Tuning a minibinder against an LprI-like protein

The target is an Enterobacteriaceae protein containing a lysozyme inhibitor LprI-like N-terminal domain.

Target sequence: MFFIRKKLLVILLLTAQPLFAAGIEEMLTGPESEFCQSKRSGNDDLSTYIDCLKDEESEVDKAMKAAFDRSLATVQSDDWLLPNVDYENSNSDIVKQNKEAFISNQKNWQKESAQFCELATSRISASAPLYPVLLIQCRINMKKRRIEELNYFSVE

Its site spans helices and loops. One side includes the acidic E25, E26 and E34, followed in sequence by R40, L46 and Y49. The other includes a loop from R123 to P129 and the helical leucines L130 and L134.

The binder has 74 residues and starts as: SSGWFTPEFVRQYIEGSQALNRTFRAANGLDPDGHEDMTPEQQAEFEALEQESQNAREARFRAEWEAAQRAAQQ

Structure prediction before any mutation:
């Protein structure tokens, strides 16, 4: 009994550490970097790698704009507003407040996400050949996480 | 994800950049843990050394991954 409980606690601690010990390195890798790496002619072909990643980021930017536009429409819709609440305030005032808050929230997120990626790459020399690759991948990962956040507003 | 471009590769890439910076600063009479500005000549030399070191690291990880893939197919 006592040995079984001790061994179970030790096993849980050992297995839990890898799950909780994910480092900043995970924010600097992703399928886009692996895909774009496959398009290089060799290690010296950094321009193809960087251009490929910029194209991948552009597609994520389009997806984020689409998610933002859908979510912005949702928070202004009748389905989102309290359908059975009779307020003295008009729905047009609530819609305007939701729109302004959503736009402001996205602008603040853009600033914060840029600062995050600067910090995430701050331990790497800007002269390292893969520095721009790691930075672009960080921005892609932040934007993909933001799309998931925005999609919480969608009922699709 | 798969391949050799992994969080472990990135960790060693970061550690390699930091180790080279410390070693380079010490070799040039700078505090290895400091943030003193390098001269333009020192900066150019550091950049060349880092490019060489990091390209070698990338080639090693790719070669090790490819060897592991071949062994798994046997």

All structures and outcomes here are computed, and none comes from an experiment. Each trial mutates the best binder so far, the incumbent, and its mutations carry forward only if predicted binding improves.

Trial 1. Binder T6 grazes target T29, while Y13 rests on target I124, A128 and L130 and hydrogen-bonds to the L130 backbone. Do T6N and Y13L improve, impair or maintain binding?

Prediction: They likely impair it. No reliable pose emerges. Leucine lacks tyrosine's reach and hydroxyl, which may contribute.

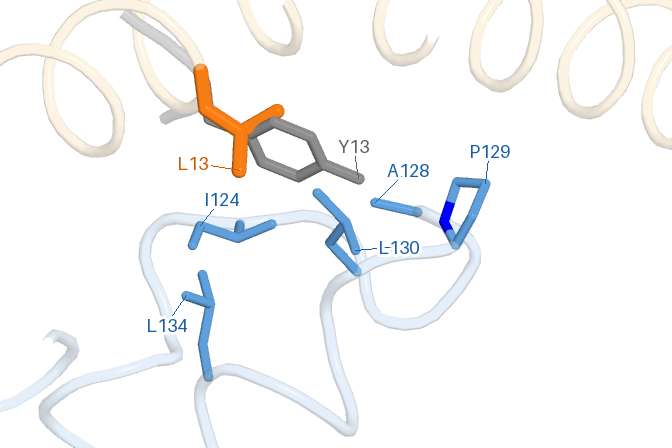
Y13L beside target I124, A128 and L130, with the old side chain gray, the new one orange and target residues blue. Only one of the repeated predictions is pictured each time, with dashes for its possible hydrogen bonds; only those that persist from model to model count as bonds in the text.

Trial 2. Binder E47 touches target S127, and E58 forms a salt bridge with target R40 and touches N43. Are E47Y and E58L likely to strengthen binding?

Prediction: No, they probably weaken it greatly. The binder's placement is uncertain, but leucine cannot supply the charge that paired with R40.

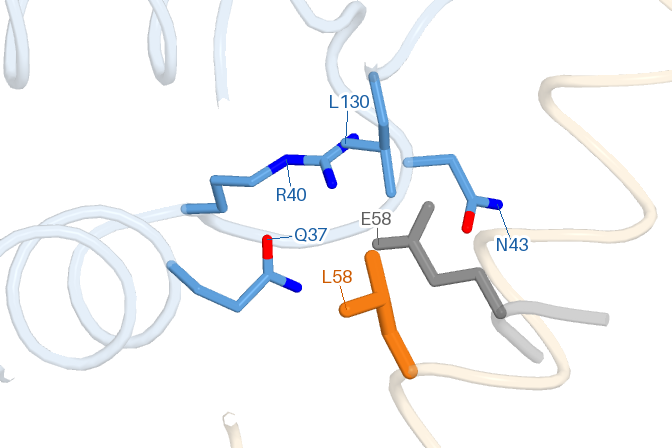
E58L near target Q37, R40 and N43.

Trial 3. In the binder's first helix, I14 lies against target R123 and I124, and S17 hydrogen-bonds to the target's S125 backbone. Which way, if any, do I14V and S17Y move binding?

Prediction: Downward. There is no dependable pose to inspect, though valine may be too short or tyrosine too bulky.

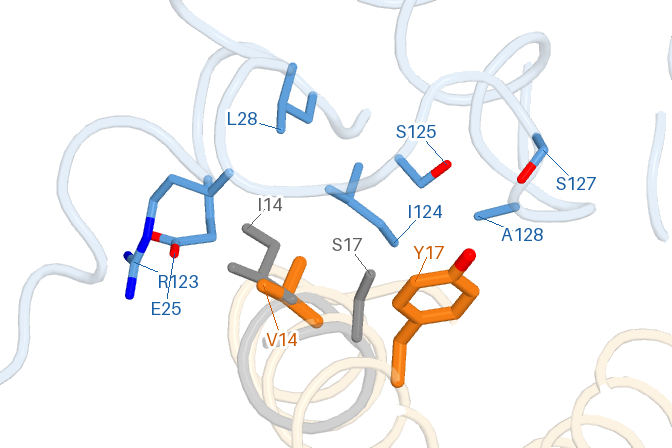
S17Y and I14V beside target R123, I124 and S125.

Trial 4. Binder F5, in the opening loop, contacts target T29, S33, Y49, L130, V133 and L134. Q51, in the binder's second helix, touches target P129. Is the binder improved by F5M and Q51W?

Prediction: It appears so, and this becomes the incumbent. M5 only brushes its neighbors, while W51 spans target L46 and P129. The indole's broad nonpolar face may explain the gain, but neither mutation is tested alone.

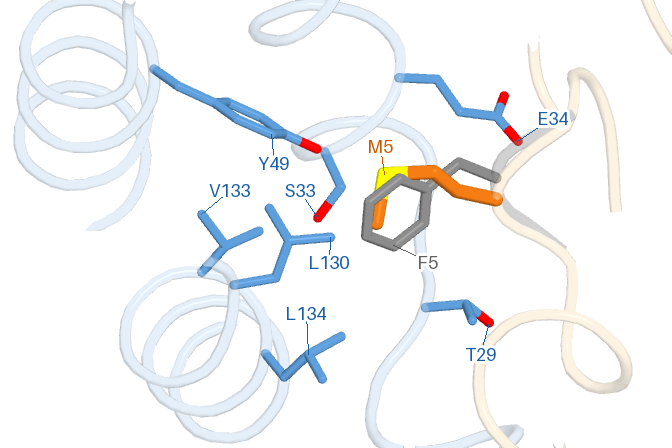
F5M among target T29, S33, Y49 and L134.

Trial 5. Binder Y13 hydrogen-bonds to the target's L130 backbone, and E50 to target S125 and S127. Do Y13F and E50R help, hurt or preserve binding?

Prediction: They likely hurt it badly. No trustworthy pose results. Phenylalanine lacks the hydroxyl and arginine cannot accept hydrogen bonds as glutamate does, so both polar attachments may fail.

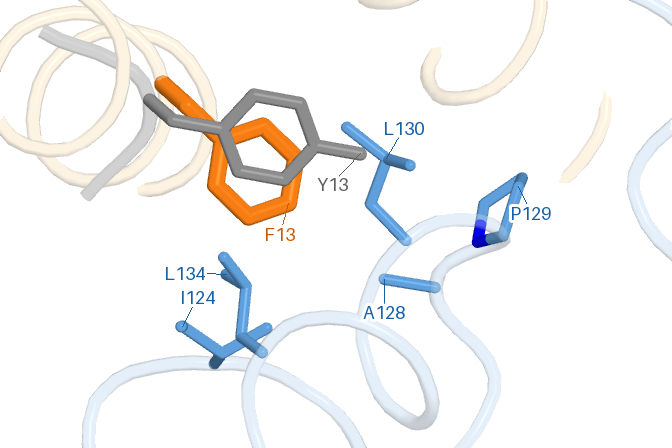
Y13F beside target I124, L130 and L134.

Trial 6. Binder E50 engages target S125 and S127, while E58 pairs with target R40. Should E50D and E58R strengthen binding?

Prediction: No, they probably weaken it sharply. The pose is unresolved. Aspartate may fall short of the serines, and arginine could repel R40.

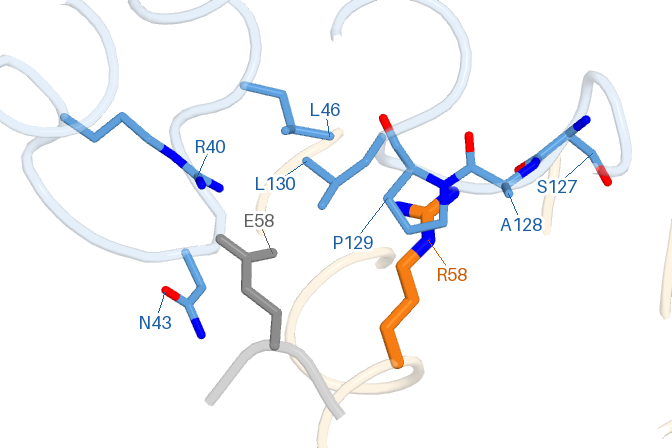
E58R laid onto the earlier pose, near target R40, N43 and L46.

Trial 7. Binder W51 covers target L46 and P129, and Q54 also meets P129. In what direction, if any, do W51F and Q54Y move binding?

Prediction: Downward. F51 loses L46, while Y54 contacts target S125, A128 and P129. Binder S17 loses its hydrogen bond, suggesting a disturbed fit along the target loop.

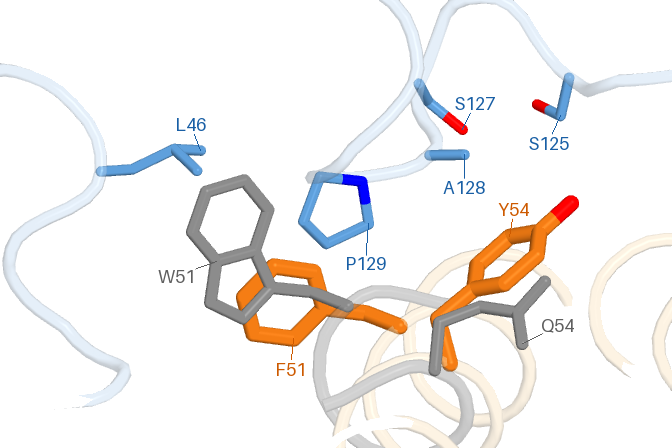
Q54Y and W51F near target L46, S125 and P129.

Trial 8. Binder S2 hydrogen-bonds to target E34, M5 makes only glancing contacts, and W51 covers target L46 and P129. Do S2E, M5F and W51Q improve the binder?

Prediction: It appears not; binding worsens. F5 settles against target T29, S33, V133 and L134, but Q51 misses L46. Fuller packing at position 5 seemingly cannot offset the losses at 2 and 51.

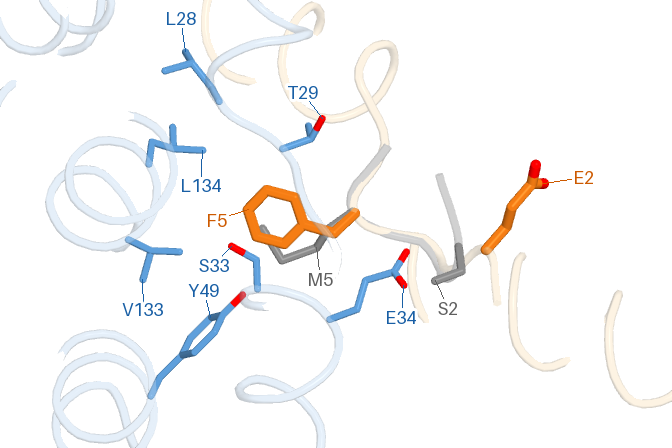
M5F and S2E near target T29, S33 and E34, with the old binder laid onto the new pose.

Trial 9. Binder S17 bonds to the target's S125 backbone, S53 has no lasting target contact, and Q54 touches target P129. Do S17N, S53H and Q54M improve, impair or maintain binding?

Prediction: They likely improve it, and all three carry forward. N17 keeps the hydrogen bond and adds target I124, H53 remains unengaged, and M54 reaches target L46, P129 and L130. Extra packing at 17, 54 or both is a plausible cause.

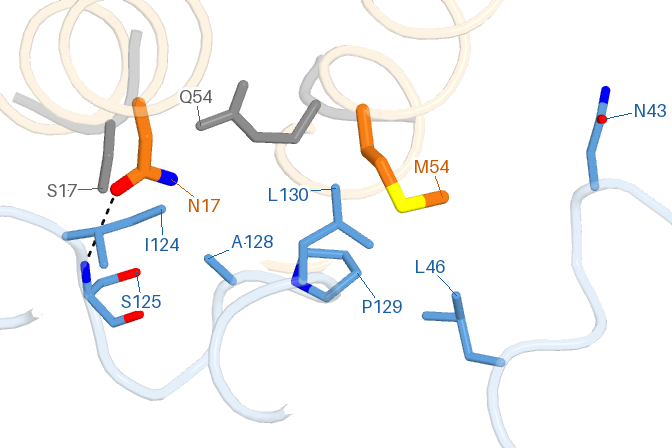
Q54M and S17N among target L46, I124, S125, P129 and L130.

Trial 10. Binder I14 contacts target R123 and I124, while N17 touches I124 and bonds to the target's S125 backbone. Are I14L and N17V likely to strengthen binding?

Prediction: No, they probably weaken it greatly. Both new residues retain only I124, and binder E50 also loses its bond to S125. Valine's side chain cannot hydrogen-bond, which may loosen the hold on this loop.

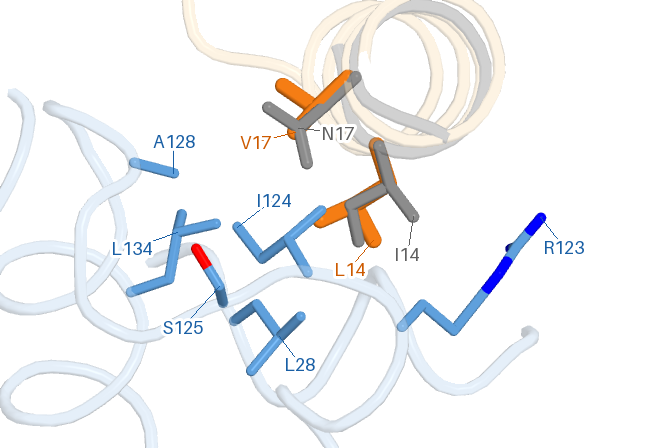
I14L and N17V beside target R123, I124 and S125.

Trial 11. Binder P7 rests on target E25, E26 and T29, Y13 bonds to the target's L130 backbone, and R62 skims target Q37 and N43. Which way, if any, do P7N, Y13M and R62M move binding?

Prediction: Steeply downward. N7 gains hydrogen bonds to E26 and T29, and M62 stays peripheral. M13 keeps the nonpolar contacts but loses the backbone bond, suggesting that packing alone is insufficient there, although the other mutations may contribute.

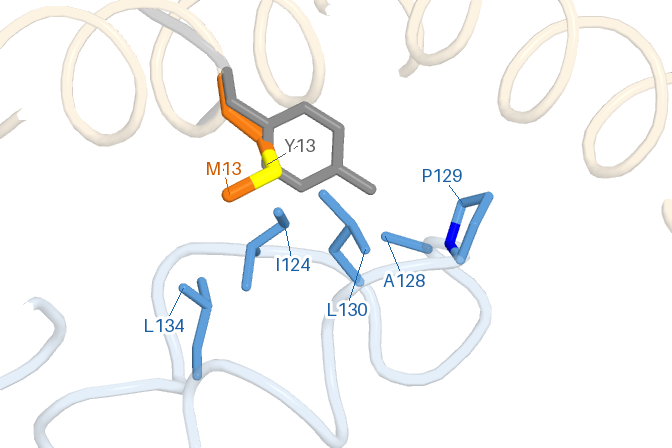
Y13M beside target I124, L130 and L134.

Trial 12. Binder E47 touches target S127, M54 covers target L46, P129 and L130, and E58 pairs with target R40. Is the binder improved by E47Q, M54S and E58K?

Prediction: It appears not; binding worsens greatly. Q47 keeps S127, but S54 retains only P129 and K58 merely grazes target D44. Reduced packing and the missing salt bridge probably both matter.

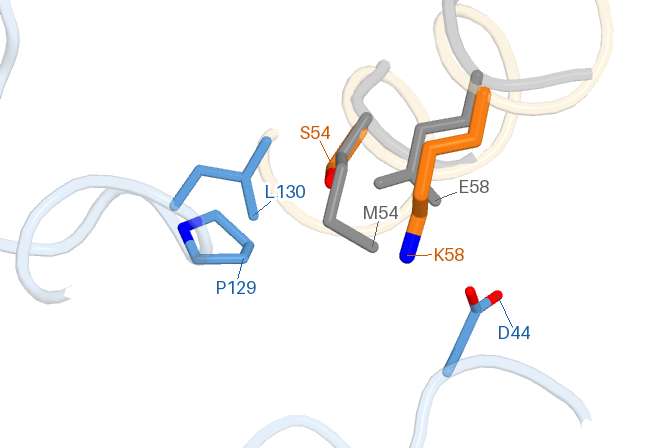
M54S and E58K near target D44, P129 and L130, with the old binder laid onto the new pose.

Trial 13. Binder N17 and E50 both hydrogen-bond to target S125, and E50 also to S127. Do N17R and E50S help, hurt or preserve binding?

Prediction: They likely hurt it severely. The binder shifts, leaving R17 against target I124 and A128, and S50 against target P129. The lost hydrogen bonds may have held it in register.

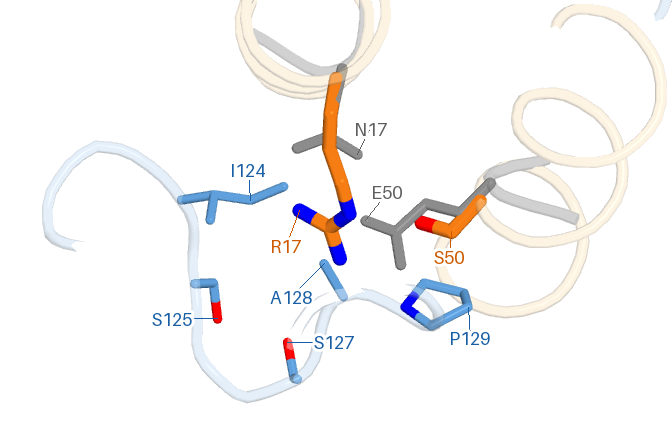
N17R and E50S near target I124, S125 and S127, with the old binder laid onto the new pose.

Trial 14. Binder I14 lies on target R123 and I124, E15 brushes R123, and E47 touches target S127. Should I14R, E15M and E47Q strengthen binding?

Prediction: No, they probably weaken it sharply. R14 gains a salt bridge with target E25 but sits near the positive R123, and neither M15 nor Q47 holds a contact. Binder Y13 and N17 lose I124, so repulsion and poorer packing may outweigh the new bridge.

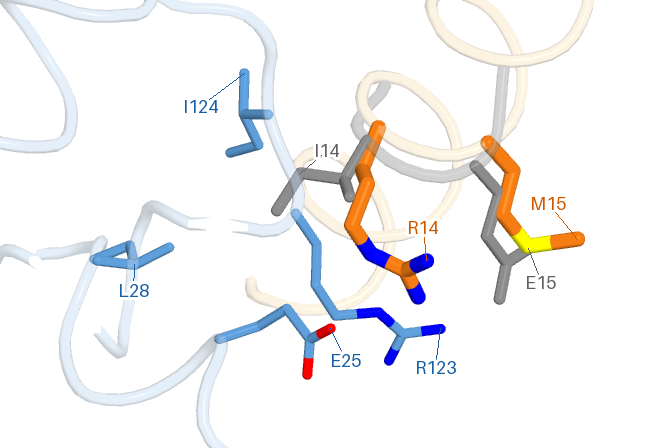
I14R and E15M near target E25, R123 and I124.

Trial 15. Binder G3 grazes target E34, and E58 pairs with target R40. In what direction, if any, do G3T and E58L move binding?

Prediction: Downward. T3 now leans on E34, but binder M5 loses its hold there, and L58 scarcely reaches R40. Either loss could explain the decline.

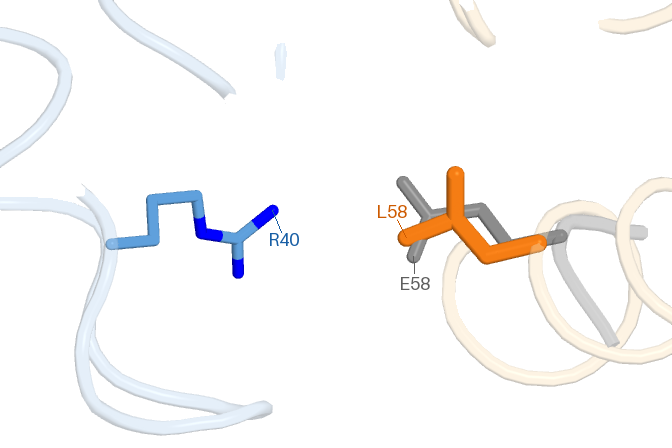
E58L beside target R40, with the old binder laid onto the new pose.

Trial 16. Binder S2 lightly touches target E34, and I14 contacts target R123 and I124. Do S2E and I14M improve the binder?

Prediction: It appears so, and both join the incumbent. E2 has no stable contact, while M14 gives up R123 and spans target E25, L28, I124 and L134. Flexible methionine plausibly fits this largely nonpolar patch better, though binder W4 and M5 also gain contacts.

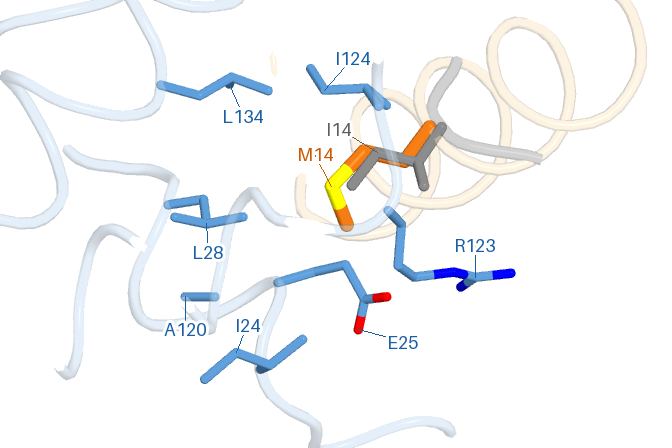
I14M among target E25, L28, I124 and L134.

Trial 17. Binder V10 nestles against target E25, L28, T29 and L134, and E58 pairs with target R40. Do V10H and E58D improve, impair or maintain binding?

Prediction: They likely impair it. D58 preserves the salt bridge, while H10 gains a hydrogen bond to T29 but loses L28. A larger polar ring may suit this spot less well than valine.

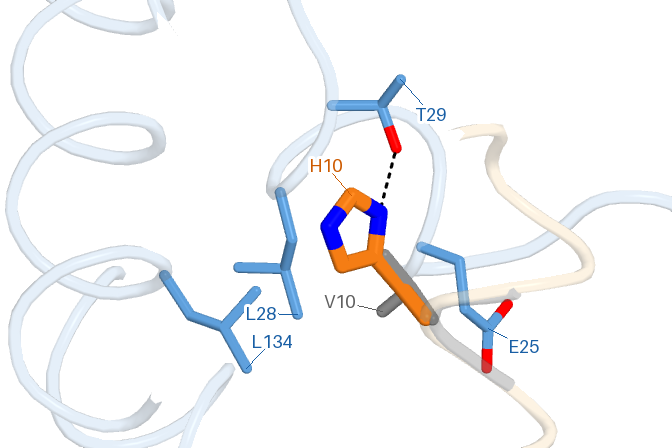
V10H among target L28, T29 and L134, with the old binder laid onto the new pose.

Trial 18. Binder M5 contacts target E34, Q37 and Y49, and P7 rests on target E25, E26 and T29. Are M5K and P7D likely to strengthen binding?

Prediction: No, they probably weaken it. K5 adds a hydrogen bond to Y49 and D7 adds one to T29. However, K5 lies near target R40 and D7 near E26, so like-charge repulsion may outweigh those gains.

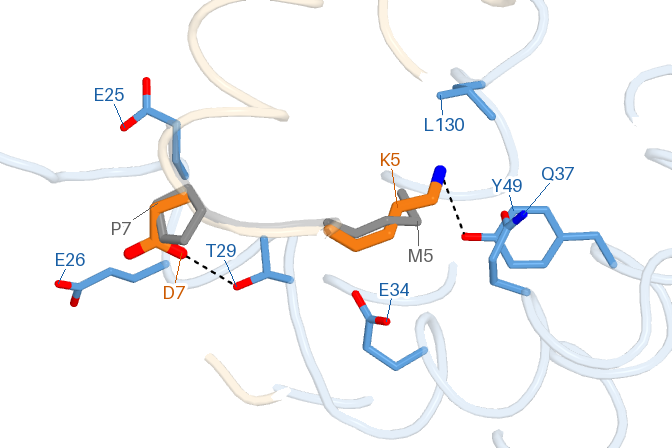
M5K and P7D near target E26, T29 and Y49, with the old binder laid onto the new pose.

The best design comes from trial 16 and is predicted to bind far better than the start. It carries S2E, F5M, I14M, S17N, Q51W, S53H and Q54M.

Final sequence: SEGWMTPEFVRQYMEGNQALNRTFRAANGLDPDGHEDMTPEQQAEFEALEWEHMNAREARFRAEWEAAQRAAQQ

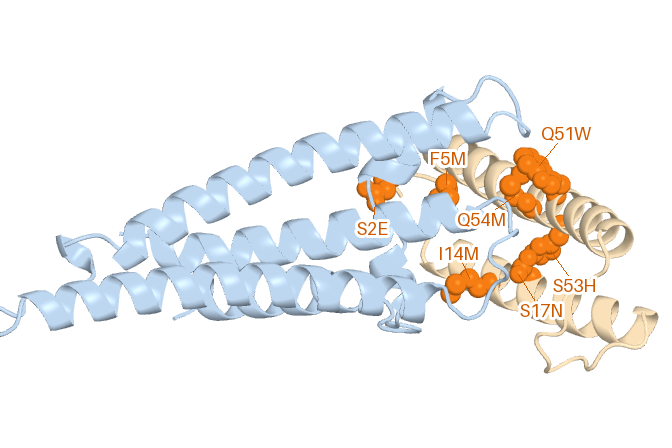
The final complex, with the target pale blue, the binder pale orange and side chains that differ from the start as orange spheres.

Because the mutations come in groups, preferences at single positions are inferences. The predictions favor a polar grip on the target's 125–130 stretch: tyrosine at binder position 13, a compact hydrogen-bonding residue such as asparagine at 17, and glutamate at 50. They also favor an acid at binder position 58, facing target R40.

Around these, they favor fitted nonpolar side chains: binder V10 and M14 against target L28 and L134, and binder W51 and M54 over target L46 and P129. At the edge, the backbones of binder W4 and M5 hold target E34. The changes they discourage are removing the polar anchors, shrinking the side chains at 51 and 54, and introducing like charges beside target E26, R40 or R123, even when a new hydrogen bond or salt bridge comes with them.